Engineer: The target is a nickel insertion protein from Bacillaceae, possibly one domain of it: MEYERGDLQKDFGKGNCCIKTPYGTIRFKQGMMDGRVIRQFPEYGDVKDPARKHEVPFYEVYSAALTSL

The starting nanobody, numbered sequentially, is: QVQLQESGGGLVQAGGSLRLSCAASRSLSSFNAMNWYRQPPGMQRELVATIYQYGATSYADSVKGRFTISRDRARNTVYLQMNSLKPEDTGVYYCNALRVNFPYMQVISYWGQGTQVTVSS

This is the structural model for those sequences.
């Protein structure tokens, strides 16, 4: 068991780059600190573009990506 | 403090329908997503349906076209309409609410206690 909170972190090993949402498929990228992967976050453009297209706030698409991990 | 209370489960014949309800103790607008999960006997819990804050929905392939997630914001209640039920739909159904805490990208998860659905042949 990792955290007591919701599971925001997903191992994006081979073949696990993308999360499907109703707004589109969102790529995730890894943040590094001291040579280690410390967090994962969605690609900005993969959130921004669907948010504009679907006329919903940026945070709606961002949240859909995070809650689908 | 968030409380979720499921209701509407029961025994139903194959081909029948049930509507599950999940009453939340807070405004639904405080959640970024509401989910229904189910746990079939002897199996792991699986996601069934999602409704997002702006109304978009998604479904597991096994229930598409048969199940519909919806909500009544005035009553702080989320529903799962289950039609054309099959024995493989049997399981405990859980309501789940998710809130994202920006900027830490933290997802906070709240769960109901579940309601049993049994579909007989």
């Amino acid at each position: 068991m990792e955290y007591e909170r919701g599971d925001l972190q997903k191992d994006f090993g081979k073949g696990n780059c993308c999360i499907k949402t109703p707004y589109g498929t969102i790529r995730f990228k890894q943040g590094m600190m001291d040579g280690r992967v410390i967090r994962q976050f969605p690609e900005y453009g993969d959130v921004k573009d669907p948010a504009r297209k679907h006329e919903v706030p940026f945070y709606e698409v961002y949240s859909a990506a995070l809650t689908s991990l | 403090q968030v409380q979720l209370q499921e209701s509407g489960g029961g025994l139903v014949q194959a081909g029948g329908s049930l509507r599950l309800s999940c009453a939340a103790s807070r405004s639904l607008s405080s959640f970024n997503a509401m989910n229904w999960y189910r746990q079939p006997p002897g199996m792991q819990r699986e996601l069934v349906a999602t409704i997002y804050q702006y109304g978009a929905t998604s479904y597991a392939d096994s229930v598409k076209g048969r199940f519909t997630i919806s909500r009544d914001r005035a009553r702080n209640t989320v529903y799962l309409q289950m039609n054309s039920l099959k024995p493989e739909d049997t399981g405990v159904y859980y309501c789940n609410a998710l809130r994202v805490n920006f900027p830490y990208m933290q997802v906070i998860s709240y769960w109901g206690q579940g309601t049993q659905v049994t579909v007989s042949s």

Analyst: All structures and binding effects here are predictions and may be mistaken.

Engineer: What does p.Gln53His+p.Met105Glu do to the nanobody?

Analyst: It is predicted to impair binding severely, leaving no reliable pose. Gln53 in CDR2 only grazes the target, but Met105 in CDR3 rests against target Phe41 and Tyr62, where a charge may be unwelcome. The starting design remains the reference.

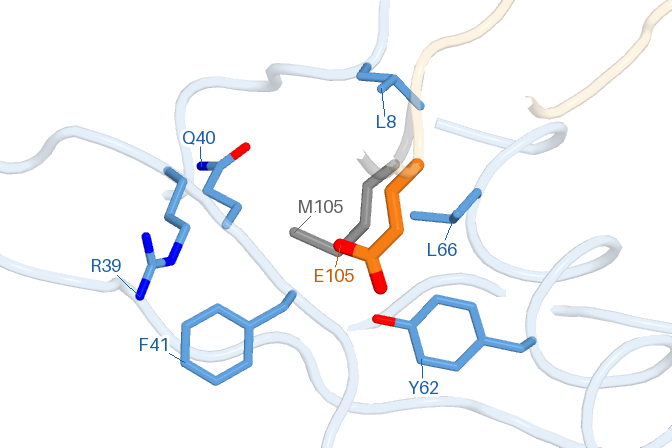
Nanobody p.Met105Glu near target Phe41 and Tyr62, with the old side chain gray, the new one orange and target residues blue. Only one of the repeated predictions is pictured each time, with dashes for its possible hydrogen bonds; some don't hold up in repeat predictions, and the text doesn't count them.

Engineer: And p.Tyr54Phe+p.Ala56Ser+p.Val100Thr?

Analyst: Far inferior by the score, with no dependable pose. Phenylalanine lacks the hydroxyl of Tyr54, which hydrogen-bonds to target Tyr59. Meanwhile, polar groups replace Ala56 against target Pro22 and Tyr23, and Val100 against target Ser63. Any of these could matter.

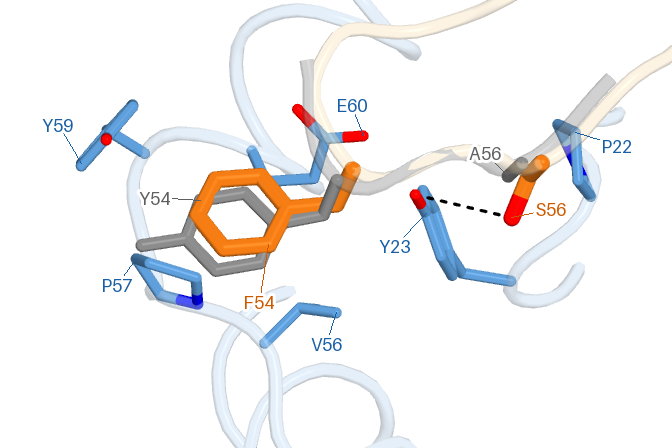
p.Tyr54Phe+p.Ala56Ser beside target Pro22, Tyr23, Tyr59 and Glu60.

Engineer: How does p.Asn32Thr+p.Tyr54Arg fare?

Analyst: It is predicted to impair binding greatly, and placement becomes uncertain. Asn32 in CDR1 hydrogen-bonds to target Ser63, and Tyr54 covers target Val56, Pro57, Tyr59 and Glu60. Shorter threonine and flexible arginine may reproduce neither fit.

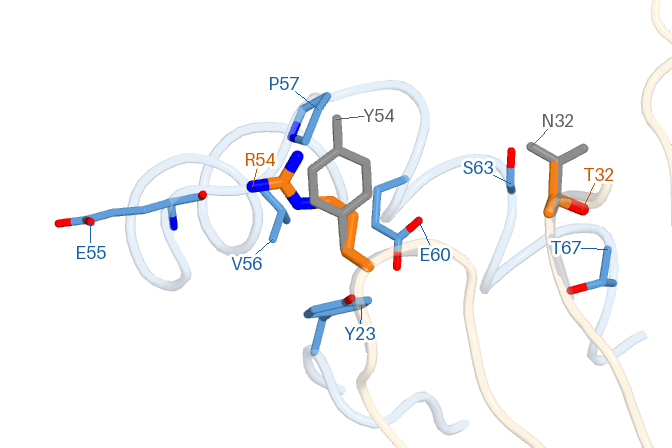
p.Asn32Thr+p.Tyr54Arg near target Pro57, Glu60 and Ser63.

Engineer: What about p.Tyr52Thr+p.Ser58Thr+p.Phe102Tyr?

Analyst: This design is much inferior by the score and has no convincing pose. Tyr52 lies against target Pro22 and Ala64 and hydrogen-bonds to Ser68, a space threonine probably underfills. Ser58 only brushes target Pro22, while Phe102 meets target Tyr59 and Tyr62.

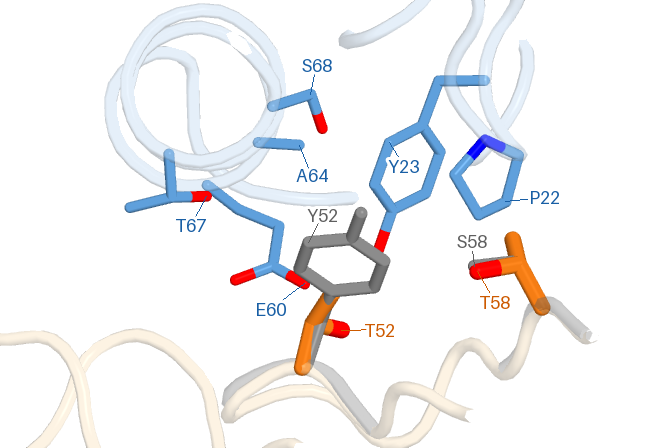
p.Tyr52Thr+p.Ser58Thr near target Pro22, Ala64 and Ser68.

Engineer: Take p.Tyr52Leu+p.Tyr54Leu+p.Phe102Trp.

Analyst: That is predicted to impair binding sharply, with no trustworthy pose. Leucine stays hydrophobic but gives up the broad faces of both CDR2 tyrosines, while residue 102 grows. Their shares cannot be separated.

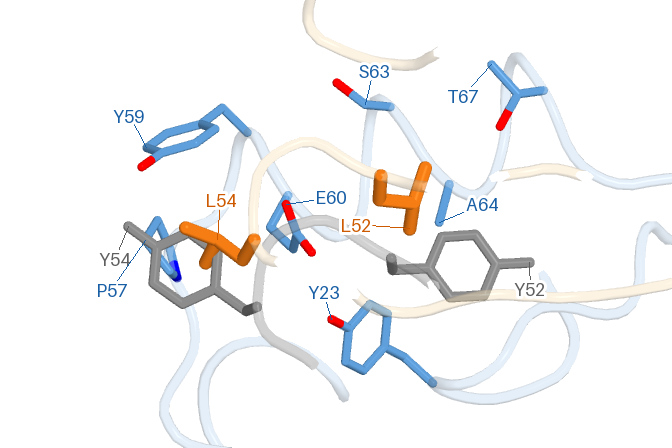
p.Tyr52Leu+p.Tyr54Leu beside target Pro57, Glu60 and Ala64.

Engineer: What happens with p.Tyr52Phe+p.Gln53Asn?

Analyst: By the score it is far inferior, and its pose is unresolved. Phe52 cannot make tyrosine's hydrogen bond to target Ser68, and Asn53 shortens a marginal contact. Those contacts alone hardly explain so large a drop.

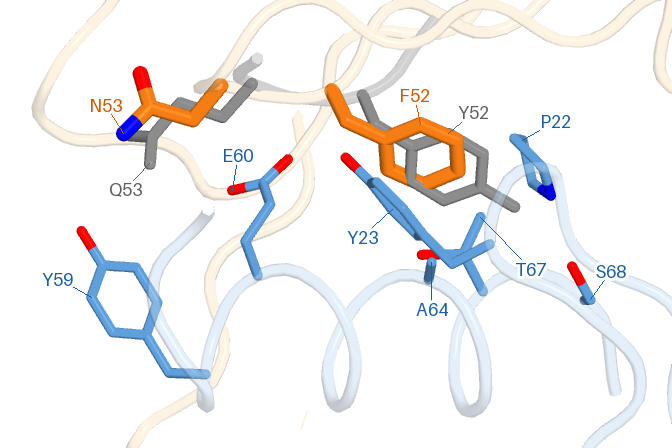
p.Tyr52Phe+p.Gln53Asn near target Pro22, Glu60 and Ser68.

Engineer: And p.Tyr52Asp+p.Leu98Tyr+p.Val100Leu?

Analyst: It is predicted to impair binding heavily, with no settled placement. Aspartate puts a small charged group where a ring covers target Pro22 and Ala64. Enlarging Leu98 and Val100 could also crowd the target helix at Thr67 and Ser63.

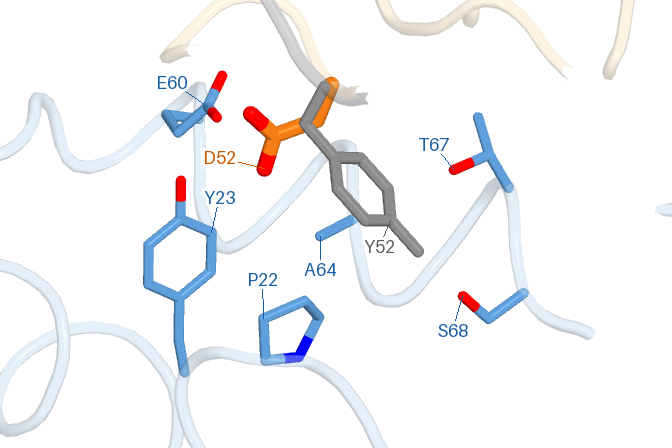
p.Tyr52Asp near target Pro22, Ala64 and Ser68.

Engineer: What does p.Tyr54Arg+p.Ser58Ile give?

Analyst: A far inferior design by the score, without a credible pose. Arg54 again accompanies a large drop, suggesting it replaces the ring poorly, though isoleucine might also crowd target Pro22.

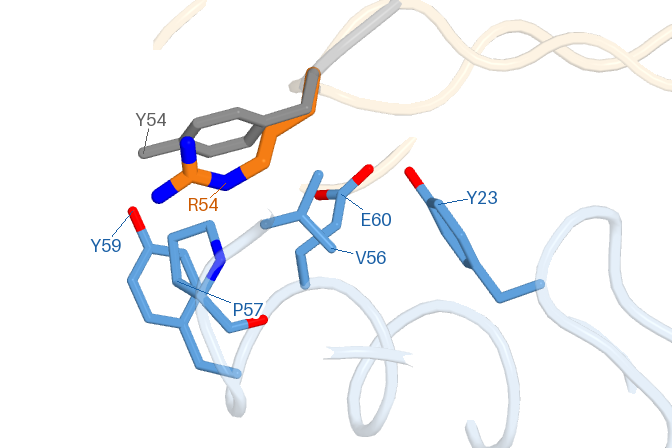
p.Tyr54Arg near target Val56, Pro57, Tyr59 and Glu60.

Engineer: How about p.Tyr52Val+p.Gln53Leu+p.Ser58Thr?

Analyst: The combination is predicted to impair binding badly, and no firm pose emerges. Gln53 and Ser58 contribute little contact, so the likelier cause is valine being too short to span target Pro22 and Ala64.

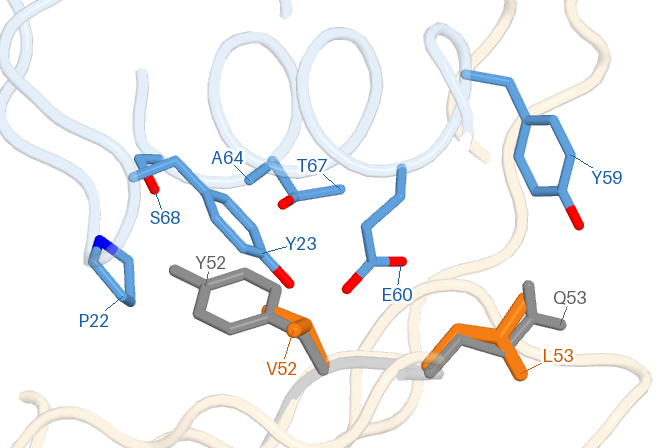
p.Tyr52Val+p.Gln53Leu near target Pro22, Glu60 and Ala64.

Engineer: Consider p.Tyr52Arg+p.Tyr54Ile+p.Phe102Tyr.

Analyst: It is about level by the score, so the reference stays. The pose shifts: Arg52 forms a salt bridge with target Glu60 and lies along Ser63 and Ala64, while Ile54 touches only Glu60. Tyr102 now hydrogen-bonds to target Tyr44 and meets Phe58. Nanobody Asn32 trades target Ser63 for Tyr59, and nanobody Leu47 reaches target Thr67 and Leu69. The new contacts seem to offset the lost ones.

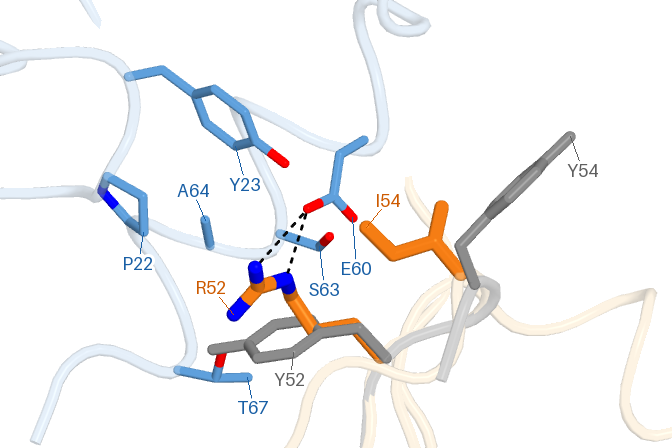
p.Tyr52Arg+p.Tyr54Ile beside target Glu60, Ser63 and Ala64, with the old binder overlaid on the new pose.

Engineer: And p.Tyr52Trp+p.Phe102Trp+p.Gln106Met?

Analyst: It is predicted to leave binding essentially unchanged and is not kept. Trp52 still covers target Pro22 and Ala64, hydrogen-bonding to Thr67 instead of Ser68. Trp102 keeps target Tyr59 and Tyr62 and adds Ser63, while residue 106 still lacks a steady partner. Nanobody Tyr104 gains a backbone hydrogen bond to target Arg39, but Asn32 loses its bond to target Ser63. Larger rings apparently fit.

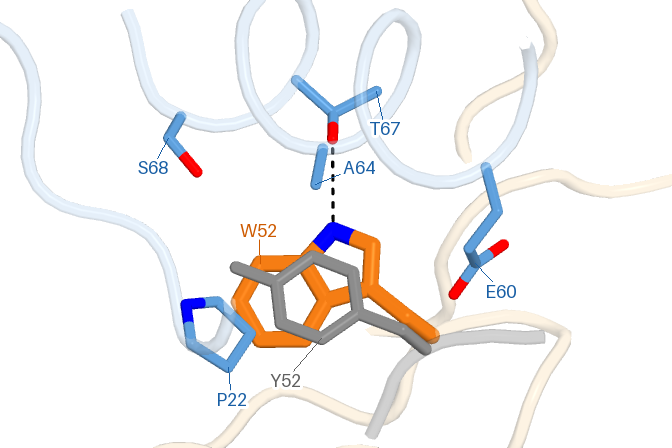
p.Tyr52Trp beside target Pro22, Ala64 and Thr67.

Engineer: What of p.Leu98Tyr+p.Ser109Arg?

Analyst: Markedly inferior by the score, with no reliable placement. Leu98 sits against target Thr67, where a rigid ring may not fit. Ser109 has no steady contact, but bulky arginine could still interfere.

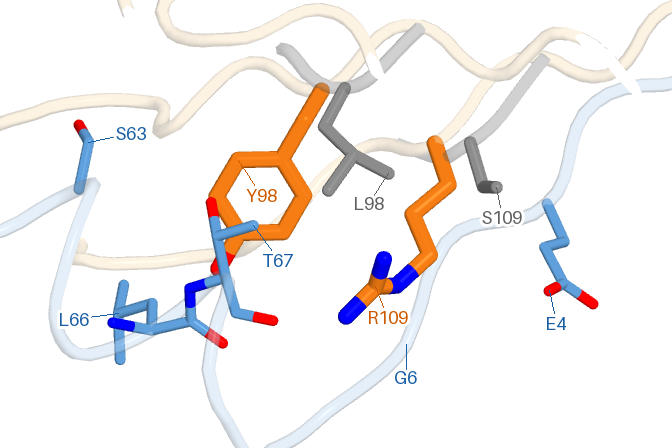
p.Leu98Tyr+p.Ser109Arg near target Glu4, Gly6 and Thr67.

Engineer: How does p.Asn32His+p.Tyr54Trp compare?

Analyst: It is predicted to impair binding greatly, leaving the pose uncertain. Both side chains grow, possibly disrupting Asn32's hydrogen bond to target Ser63 or Tyr54's fit around target Pro57 and Glu60.

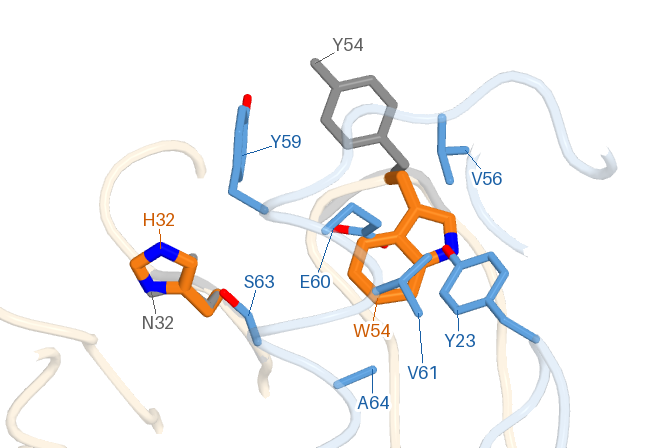
p.Asn32His+p.Tyr54Trp near target Val56, Glu60 and Ser63.

Engineer: And p.Ala33Asp+p.Ser58Met+p.Leu98Gln?

Analyst: The score makes it far inferior, and no dependable pose appears. Ala33 skims target Thr67 and Leu98 leans on it, so aspartate and glutamine may bury unpaired polar groups there. Met58 also adds bulk near target Pro22.

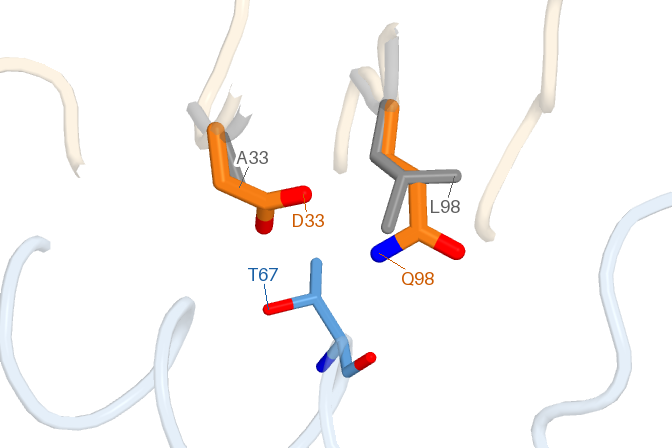
p.Ala33Asp+p.Leu98Gln near target Thr67.

Engineer: What does p.Gln53Leu+p.Ser109Ala do?

Analyst: It is predicted to improve binding and becomes the reference. The contacts do not explain why: Leu53 only grazes target Glu60, Ala109 has no steady partner, and nanobody Tyr54 loses its packing and hydrogen bond with target Tyr59. That bond therefore looks dispensable.

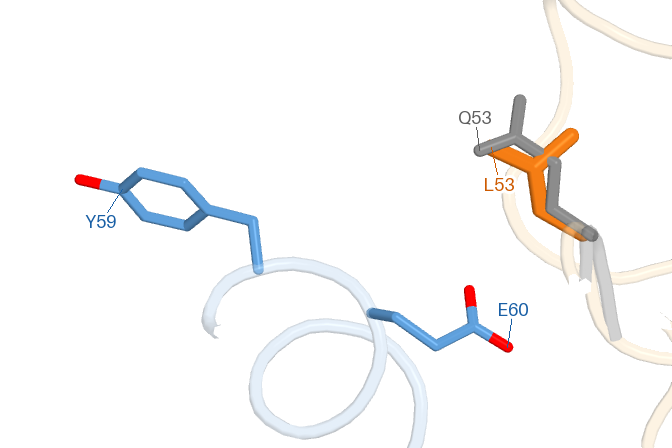
p.Gln53Leu near target Tyr59 and Glu60.

Engineer: On that reference, what about p.Tyr52Phe+p.Leu98Lys+p.Gln106Glu?

Analyst: Superior by the score, it becomes the new reference. Phe52 keeps target Pro22 and Ala64 without the bond to Ser68, so the hydroxyl seems optional here. Lys98 preserves the packing against target Thr67 and adds a hydrogen bond to its backbone, as suits a long carbon chain with a donor at its tip. Residue 106, previously unpartnered, forms a salt bridge with target Arg5. Both additions plausibly help, but neither is isolated.

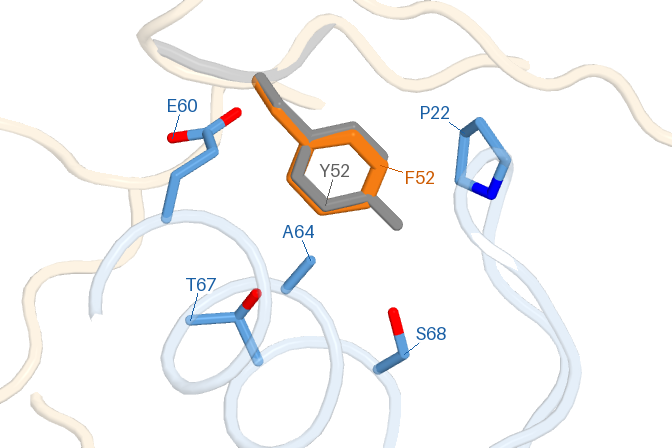
p.Tyr52Phe beside target Pro22, Ala64 and Ser68, with the old binder overlaid on the new pose.

Engineer: And p.Asn101Asp+p.Tyr104Ile?

Analyst: Binding is predicted to stay about the same, so the reference stands. Residue 101 has no steady contact either way. Tyr104's backbone hydrogen bond to target Arg39 disappears and Ile104 merely brushes target Arg5, suggesting that bond contributes little.

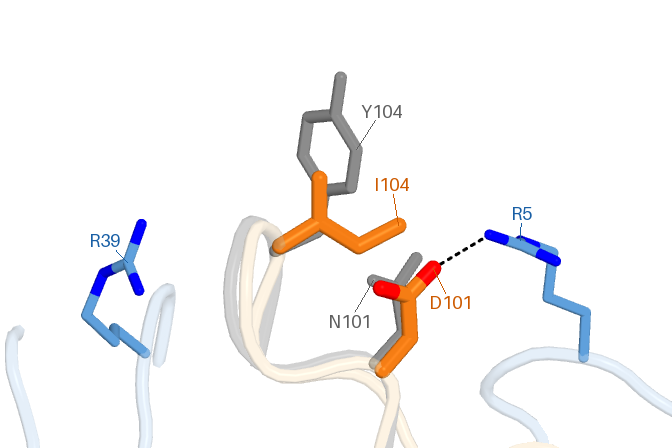
p.Asn101Asp+p.Tyr104Ile near target Arg5 and Arg39.

Engineer: Which design is best overall?

Analyst: The one carrying p.Tyr52Phe+p.Gln53Leu+p.Leu98Lys+p.Gln106Glu+p.Ser109Ala, far superior to the start by the score and with a confidently predicted interface: QVQLQESGGGLVQAGGSLRLSCAASRSLSSFNAMNWYRQPPGMQRELVATIFLYGATSYADSVKGRFTISRDRARNTVYLQMNSLKPEDTGVYYCNAKRVNFPYMEVIAYWGQGTQVTVSS

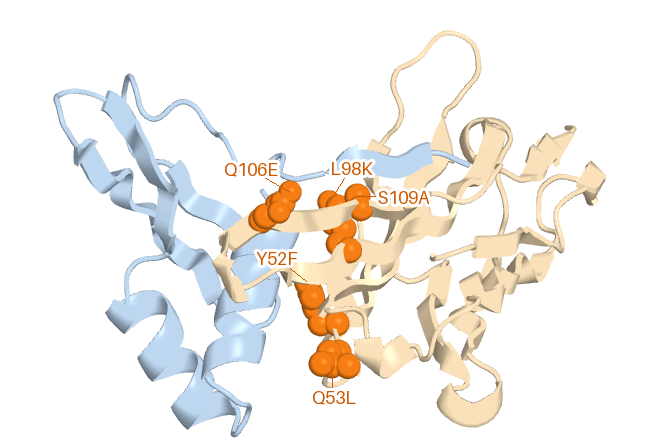
The final complex, with the target pale blue, the nanobody pale orange and the substituted side chains as orange spheres.

Engineer: What does this target want from a binder?

Analyst: The predictions favor covering its helix from Tyr59 to Thr67. On the nanobody, that means an aromatic ring at 52 against target Pro22 and Ala64, Tyr54 over target Val56, Pro57 and Glu60, and small Ala56 beside target Pro22 and Tyr23. Asn32 hydrogen-bonds to target Ser63, while hydrophobic Val100, Phe102 and Met105 line the helix and Lys98 reaches the backbone of target Thr67.

They also favor engaging the target's N-terminal segment. In the final model, nanobody Glu106 pairs with target Arg5, and framework Arg45 with target Glu2. Nanobody Val107 and Ala109 make backbone hydrogen bonds to target Gly6 and Glu4, and Ile108 and Tyr110 rest on target Tyr3.

The predictions disfavor smaller nonaromatic residues at nanobody position 52, tyrosine at 98 and acidic groups at 33 or 105. Replacing Tyr54 breaks even only in a shifted pose. Since every design combines substitutions, these preferences remain inferences.